# Mutating a nanobody against HypD

The target was hydrogenase maturation factor HypD from Rhodobacter capsulatus.

Target sequence: MKFASEFRDPALAKGLLAEIARLADQIGATAEKPVHIMEICGGHTHSIFRYGLDKLIHPGIEFIHGPGCPVCVLPRARVDECIEIAGRPEVIFCTFGDAMRVPGSKLSLMQAKAAGADIRMVYSPLDALELARRNPGREVVFFGLGFETTTPSTALAIQQAAREGLANFSVFCNHITVPEPIRALLDDPYMRLDGFIGPGHVSMVIGIHPYDFIAEDYGKPLVVAGFEPTDLLQSVLMVLRQISQGRAAIENQYARVVPEHGNRVSLAAIADVYERRPSFEWRGLGEIDASGLRIRAAYRAHDAEEKFGVGYAGQRAAVEEAEGCACGAVMTGRMKPVACAQFGKGCTPEMPLGALMVSSEGACAAYWQYGGARAAE

Starting nanobody, numbered sequentially along the chain: QVQLQESGGGLVQPGGSLRLSCAASGFKFSDYGMSWVRQAPGEGREWVSSISYRGSKTYYADSVKGRFTIARDNVKNTLYLLMDSLKSDDTAVYYCAREFYSTWEGPFDYWGQGTQVTVSS

Folding the sequences together gives this model.
């Protein structure tokens, strides 16, 4: 039993579960007619499954796992472009470890490394910047992957490279934004979402107001949540209260960490270095307007797409998803991972068919790691 | 290409009123929060007011609360600032700015050329 012994405050958790159940019953939520709540961030997905909150909570509440895992939404074509850059003999290609196993059209980055490409795992863009300083005869390229949690540190590295005149450092920018895919999901005519658990770490950077359109335009509540089990339970309760009252607002349960207006220093770095792309491809979701970031002309010397003529600066080929992969359906809340025909058969963490099986924050990977023993009963 | 063009500035006496306009083009105006920012001679830029995508939420600097009203027309792609009870220290170039993330008070990714407001007796 994960409940009482694993919680920092078991009495509070029990009280919150009881109040959630009372309010779910008041709303008329049942397993047959559930309230659908999307947790946007992969960190919330991980916490929900680690602590078994999906099983402890009222059966009328159904969690939908959102697209807040940057590895999960990385297109095959972008992996292919990474491999093209990394295959150049002058290039040292730096990436976060999670990205290395994402399937491209032929190879992953890990397979390209095994075949001889100089691909290095790093833990920050500053590691890549230091490699560029130490290797002036090589072209060091950092794979800029992630949401607003990571975009500021990449921006700072670019700014620093520009101040130093460090011509051999560049970024292959795949930074993306949180609000725009949520709008795309809400515009989907088959959308089945009643409320949201907003990301904690992203919101430390952008604050809570970028989510206002969710309440104003779509009438859905969103609560920005912390990652402790009681943070999540309190946030679910706050969503249910809004539903029961027939209101929709953006609330900040994580106010002890998340400032209302975000981090102004981080936001200034983002706005200095990047601009929004007109359109950007998301694996499993298609093209989403204004959802990707590109490096501004002022920093063009540090833009790997421009330097090497690849990606949106080059000719992009259409790349189809693998046959039988249901990642799009899982990400939009139309299917649970265990309902996918490939789950545990053609798609495993060792042999991922889709990107949702690669990262521990991906819905399929979370079900694999935490859900298999529970599903056996 | 994103373009923001302010108009409606001019010379006005203390206690007077002005209405500023900002014509927007080259982007989907209704997807962005918008702001007014001003710069007095010899000073840094000062945030004045912000408005949400649909205009349902408005924000004001303390120095202008109760005197200025921000509004938007998403059909005409136009941002407005109605300025009442103008004071001499409202004298500035007023800029229309697009918000990168709708976080209010900045940062802004695009700016207009500005329109001069002068309040003098």
């Amino acid at each position: 039993m994960k409940f009482a012994s694993e919680f920092r405050d078991p009495a509070l958790a029990k009280g919150l579960l009881a109040e959630i159940a009372r309010l779910a019953d008041q709303i008329g939520a049942t397993a047959e007619k559930p309230v659908h709540i999307m947790e946007i961030c992969g960190g919330h997905t991980h916490s929900i499954f680690r602590y078994g909150l999906d099983k402890l909570i009222h059966p009328g509440i159904e969690f939908i796992h959102g697209p807040g895992c940057p590895v999960c939404v990385l297109p095959r074509a972008r992996v292919d472009e990474c491999i093209e850059i990394a295959g150049r003999p002058e290039v040292i290609f730096c990436t976060f470890g999670d990205a290395m196993r994402v399937p491209g059209s032929k190879l992953s980055l890990m397979q390209a490394k095994a075949a001889g490409a100089d691909i290095r795992m790093v833990y920050s863009p500053l590691d890549a910047l230091e490699l560029a300083r130490r290797n002036p005869g090589r072209e060091v390229v950092f794979f800029g992957l992630g949401f607003e949690t990571t975009t500021p540190s990449t921006a700072l590295a670019i700014q620093q490279a520009a101040r130093e005149g460090l011509a051999n450092f560049s970024v292959f920018c795949n930074h993306i934004t949180v609000p725009e895919p949520i709008r795309a999901l809400l515009d989907d005519p088959y959308m089945r979402l009643d409320g949201f658990i907003g990301p904690g770490h992203v919101s430390m950077v952008i604050g809570i107001h970028p989510y206002d359109f969710i309440a104003e335009d779509y009438g859905k509540p969103l609560v920005v949540a912390g990652f402790e089990p009681t943070d999540l339970l309190q946030s679910v309760l706050m969503v249910l209260r809004q539903i029961s009252q027939g209101r929709a607002a953006i609330e900040n349960q994580y106010a002890r960490v998340v400032p209302e207006h975000g981090n102004r220093v981080s936001l200034a770095a983002i706005a200095d270095v990047y601009e929004r792309r007109p359109s950007f491809e998301w694996r499993g979701l298609g093209e989403i307007d204004a959802s990707g970031l590109r490096i501004r002309a002022a920093y063009r010397a540090h833009d790997a797409e421009e330097k090497f003529g690849v990606g949106y600066a080059g000719q992009r080929a259409a790349v189809e998803e693998a046959e039988g992969c249901a990642c799009g359906a899982v990400m939009t809340g139309r299917m649970k991972p265990v309902a996918c025909a490939q789950f545990g058969k053609g798609c495993t963490p060792e042999m991922p068919l889709g990107a949702l099986m690669v990262s521990s924050e991906g819905a399929c990977a979370a079900y694999w790691q935490y859900g298999g023993a529970r599903a056996a009963e | 290409q994103v373009q923001l063009q302010e108009s409606g500035g001019g010379l006005v006496q203390p206690g007077g009123s002005l209405r500023l306009s900002c014509a927007a083009s080259g982007f989907k105006f209704s997807d962005y929060g918008m702001s007014w920012v001003r710069q007095a001679p010899g000073e840094g830029r000062e945030w004045v007011s912000s408005i949400s995508y649909r205009g349902s939420k408005t924000y004001y600097a303390d120095s202008v609360k109760g005197r200025f009203t921000i509004a938007r027309d998403n059909v005409k792609n136009t941002l407005y600032l109605l300025m009442d009870s103008l004071k001499s220290d409202d004298t500035a170039v007023y800029y229309c700015a697009r918000e990168f993330y709708s976080t209010w008070e900045g940062p802004f990714d695009y700016w207009g050329q500005g329109t001069q407001v002068t309040v003098s007796s």

Every structure and outcome below was computed by a structure prediction model, not measured in an experiment.

## Trial 1

The nanobody received R to K at position 98, E to D at position 99 and G to S at position 106, all in CDR3. Predicted binding was essentially unchanged.

Binder K98 sat near the like charge of target R276, where R98 had made no stable contact. Position 99 stayed out of contact, and S106 only grazed target R264, as the glycine had. The starting design remained the parent sequence.

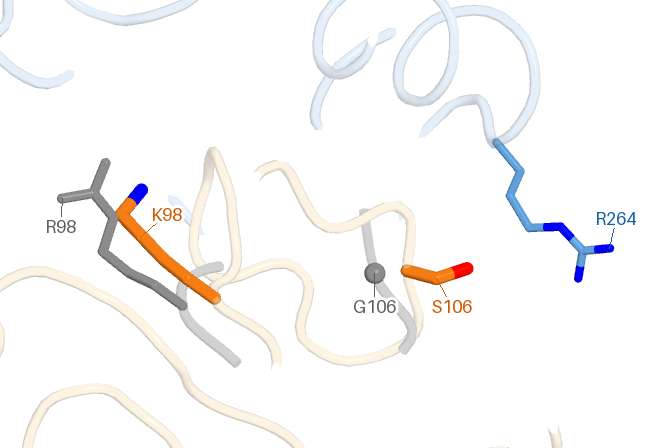
G to S at position 106 and R to K at position 98, with old side chains gray, new ones orange and target R264 blue. Dashes in these pictures mark polar contacts in a single prediction; the discussion ignores those that don't recur across predictions.

## Trial 2

R to K at position 98 and E to D at position 99 were combined with P to L at position 107. Computed binding held level.

Leucine lay against target L267 and A271 just as proline had, suggesting that this hydrophobic helix surface accepted either nonpolar side chain. The mutations were not kept.

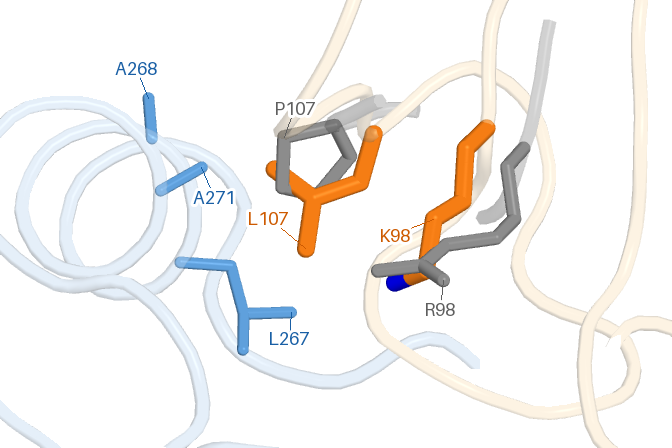
P to L at position 107 and R to K at position 98, with target L267, A268 and A271.

## Trial 3

R to K at position 98 and E to D at position 99 came with W to K at position 104. The modelled interface was about as good as before.

Binder W104 had rested against target H209 and H261, with a backbone hydrogen bond to target R264. Lysine kept only the H261 contact. New contacts from binder K57 to target H209 and binder Y59 to target H261 may have compensated. The parent sequence stood.

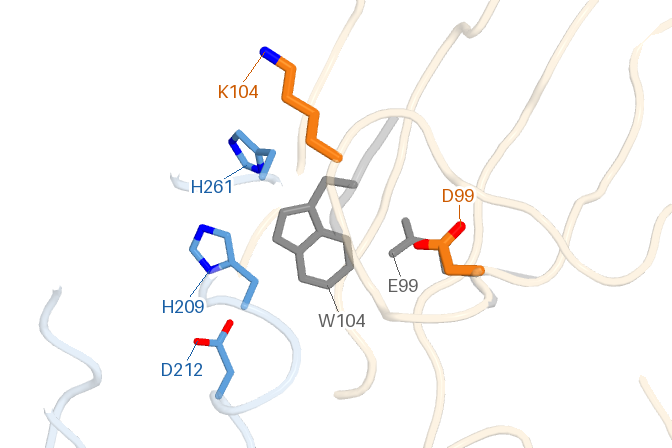
W to K at position 104 and E to D at position 99, with target H209, D212 and H261.

## Trial 4

R to K at position 98 and E to D at position 99 were joined by W to E at position 104. Predicted binding was improved.

Glutamate gave up the tryptophan's contacts and made no lasting ones of its own. In CDR2, binder Y53 gained hydrogen bonds to target E216 and D217, and binder K57 gained a salt bridge to E216. Only position 104 differed from trial 3, which pointed to the glutamate, perhaps acting indirectly through a shifted pose. This variant became the parent sequence.

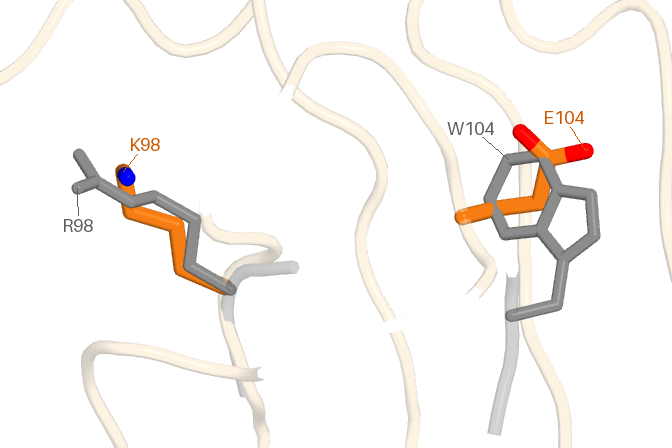
W to E at position 104 and R to K at position 98, with the old binder laid onto the new pose.

## Trial 5

The mutations were E to W at position 104, F to M at position 108 and Y to V at position 110. There was no appreciable predicted gain or loss.

The restored tryptophan found no stable contact, and methionine, like phenylalanine, only brushed target A271. Valine lost the tyrosine's hydrogen bond to target E275, possibly offset by a new backbone hydrogen bond from binder G106 to target R264. Nothing was carried forward.

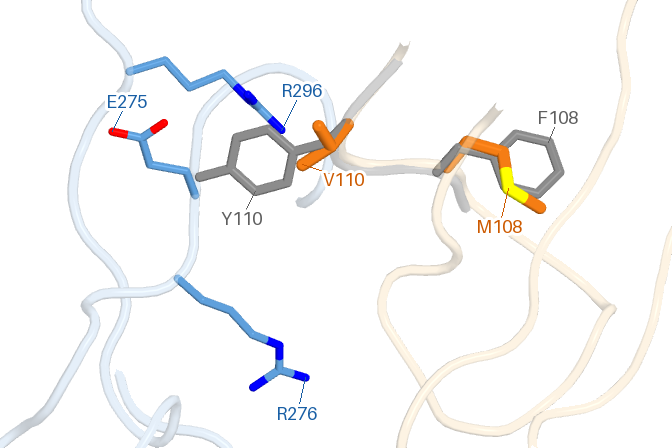
Y to V at position 110 and F to M at position 108, with target E275, R276 and R296.

## Trial 6

S to H at position 35, in CDR1, was paired with E to W at position 104. Computed binding went down.

Neither residue at position 35 engaged the target. Tryptophan settled against target H209 and H261, but binder Y101 traded target P179 for T177, and binder T103 lost target P210. The bulkier histidine may have disturbed CDR3, though its effect was not isolated. The parent sequence was retained.

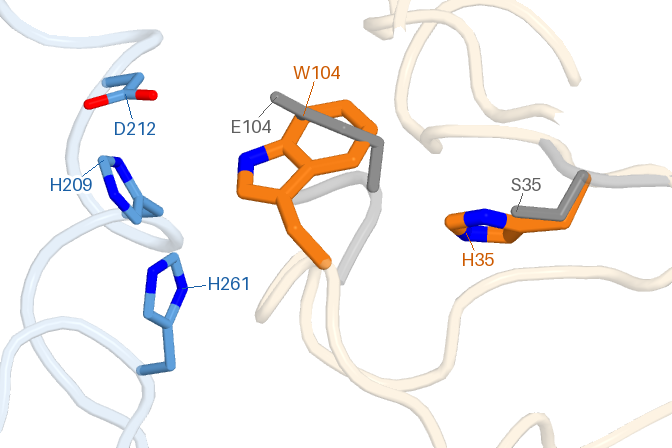
E to W at position 104 and S to H at position 35, with target H209, D212 and H261 and the old binder laid onto the new pose.

## Trial 7

With E to W at position 104 and E to M at position 105, the modelled interface deteriorated.

Binder E105 had leaned on target H261 and hydrogen-bonded to it, whereas methionine only skimmed target R264. Although W104 reached H261, losing a polar partner for that histidine was a plausible cause. Both mutations were dropped.

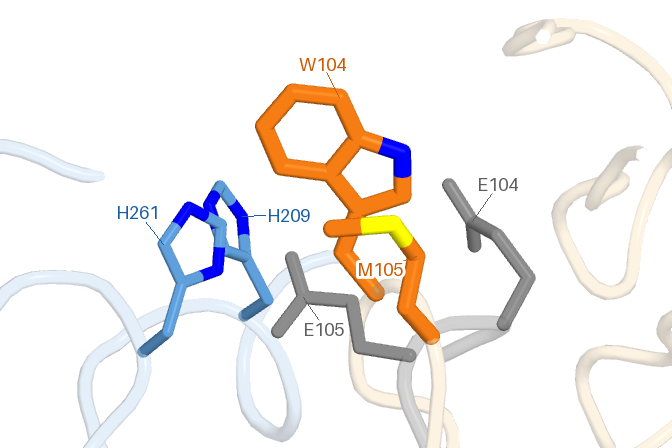
E to M at position 105 and E to W at position 104, with target H209 and H261.

## Trial 8

K to T at position 28, in CDR1, accompanied E to W at position 104. Predicted binding was reduced.

Position 28 made no stable target contact before or after, and the tryptophan hardly reached target H261. Binder Y101 lost its packing against target E148, but other contacts formed, leaving no clear explanation. The parent sequence stayed.

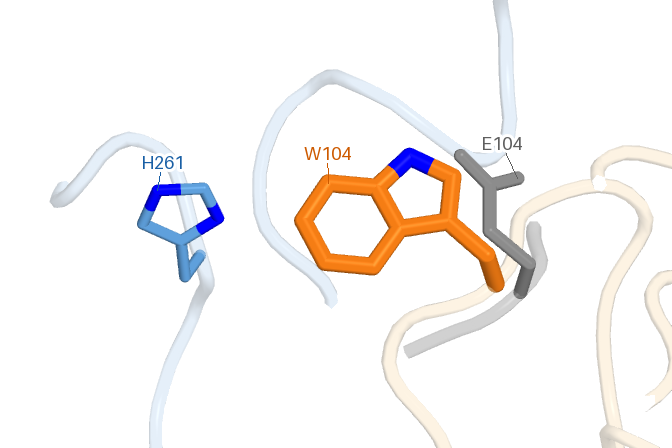
E to W at position 104, with target H261.

## Trial 9

T to S at position 103 and E to W at position 104 gave a slight predicted gain.

Serine, lacking threonine's methyl group, kept contact with target H209 but let go of P210. Tryptophan also met H209, binder F100 regained target A271, and the backbone of binder G106 hydrogen-bonded to target R264. Since restoring tryptophan had brought no gain in trials 5 to 8, the smaller neighbor may have helped accommodate it, though those trials carried other mutations too. This became the parent sequence.

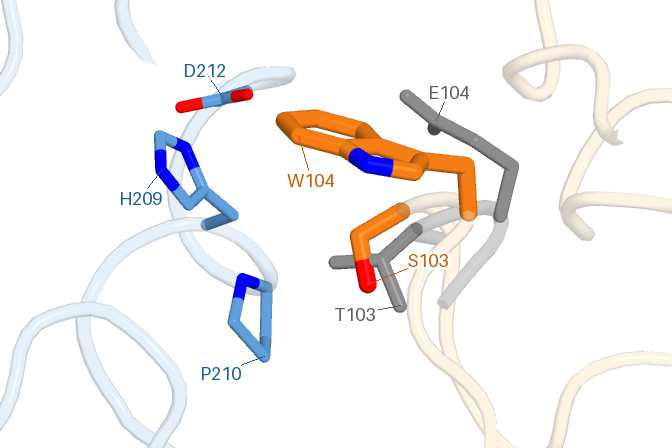
T to S at position 103 and E to W at position 104, with target H209, P210 and D212.

## Trial 10

A single mutation, Y to W at position 101, lowered computed binding.

The tyrosine had nestled among target P179, I206 and P210 while hydrogen-bonding to target E148. Tryptophan spread further, reaching target T177 and L267, but lost that bond. The site appeared to favor an aromatic ring tipped with a hydroxyl over extra hydrophobic surface. Y101 was kept.

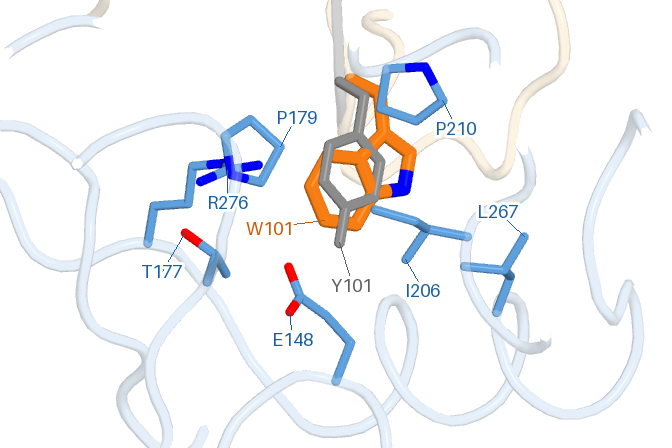
Y to W at position 101, with target residues including E148, T177, P179, I206, P210 and L267.

## Trial 11

S to P at position 103 was tried alone. The result was a predicted loss.

Proline left target H209 and only grazed H261. Nearby, binder E105 lost its contact with H209 and its hydrogen bond to H261, while binder K57 lost its salt bridge to target E216. Proline's constrained backbone probably reshaped the loop, and the mutation was discarded.

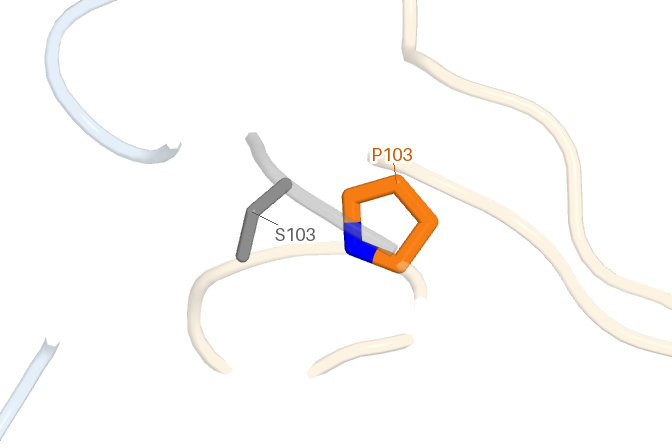
S to P at position 103, with the old binder laid onto the new pose.

## Trial 12

After S to A at position 102 and S to T at position 103, the modelled interface deteriorated.

Binder S102 had hydrogen-bonded to the backbone of target P210. Alanine, with no hydroxyl, lost that bond and merely brushed target R183. Threonine recovered contact with P210, but binder F100 lost target A271. Either the missing bond or the return to threonine could have contributed. The parent sequence was unchanged.

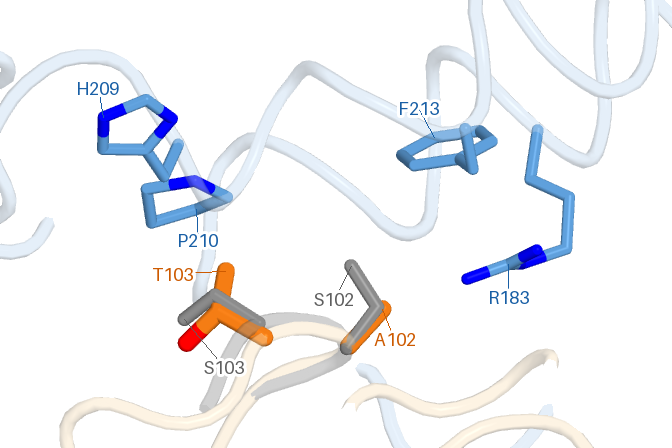
S to T at position 103 and S to A at position 102, with target R183, H209, P210 and F213.

## Trial 13

This trial combined S to T at position 103, W to E at position 104 and E to Y at position 105. Computed binding fell.

Binder E105 had engaged target H209, H261 and R264, while tyrosine held none of them. Position 103 shifted from target H209 to P210, and E104 lay near the like charge of target D212. Repulsion was possible, but T103 and E104 had both been present in the gain of trial 4, making the loss of E105 the likelier cause. None of the mutations was kept.

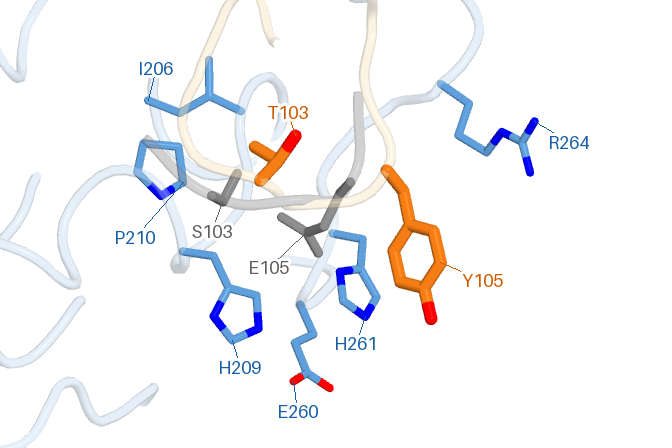
E to Y at position 105 and S to T at position 103, with target residues including H209, P210, H261 and R264.

## Trial 14

The framework received V to F at position 37, G to E at position 44 and S to A at position 49. The modelled interface improved.

None of these positions held a target contact before or after, and binder F100 lost target A271, so the contacts did not explain the gain. Phenylalanine and glutamate are typical of nanobodies on this framework face and may have supported the fold or CDR3, but no mutation was tested separately. All three entered the parent sequence.

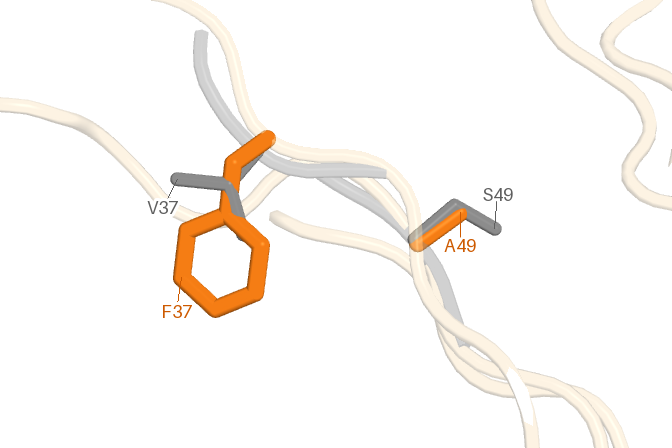
V to F at position 37 and S to A at position 49.

## Trial 15

CDR2 received Y to T at position 53 and K to Y at position 57. Predicted binding was sharply reduced.

Threonine preserved the hydrogen bonds to target E216 and D217 but lost the ring's packing against target F213 and D217. Binder Y57 lay against E216 but, being uncharged, could not replace lysine's salt bridges to target D212 and E216. Removing aromatic packing and charge pairing together probably explained the large drop, though their shares were unknown. Neither mutation was adopted.

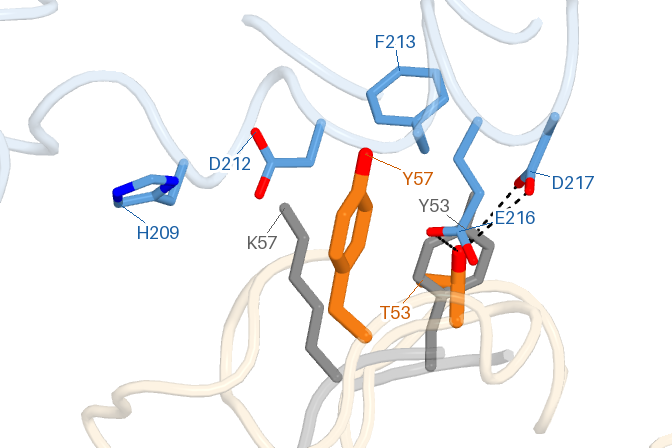
Y to T at position 53 and K to Y at position 57, with target H209, D212, F213, E216 and D217.

## The final design

The best design came from trial 14, with a large predicted gain over the start. It carried F37, E44, A49, K98, D99 and S103, while position 104 had returned to its original tryptophan.

Final sequence: QVQLQESGGGLVQPGGSLRLSCAASGFKFSDYGMSWFRQAPGEEREWVASISYRGSKTYYADSVKGRFTIARDNVKNTLYLLMDSLKSDDTAVYYCAKDFYSSWEGPFDYWGQGTQVTVSS

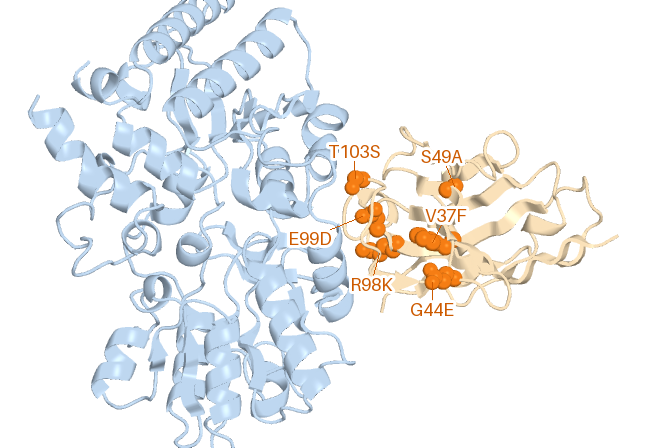
The whole final complex, with the target pale blue, the binder pale orange and side chains that differ from the start as orange spheres.

## What HypD wants from a binder

In CDR2, the predictions favored aromatic and positive side chains facing an acidic target helix. Binder Y53 covered target F213, while binder R54 and K57 formed salt bridges across target D212, E216 and D217.

In CDR3, they favored tyrosine at position 101, combining hydrophobic contact with a hydrogen bond to target E148. Small polar serines suited positions 102 and 103, and glutamate at 105 suited target H209 and H261. Binder F100 lay against target I270, R276 and L293 but was never varied. Position 107 accepted nonpolar proline or leucine, and the preference at 104 seemed to depend on its neighbors. Framework F37, E44 and A49 were favored as a set.

The predictions argued against tryptophan at 101 and proline at 103. With less certainty, because the mutations came in groups, they also disfavored alanine at 102 and methionine or tyrosine at 105. The largest predicted loss came from giving up the ring at 53 and the positive charge at 57 together.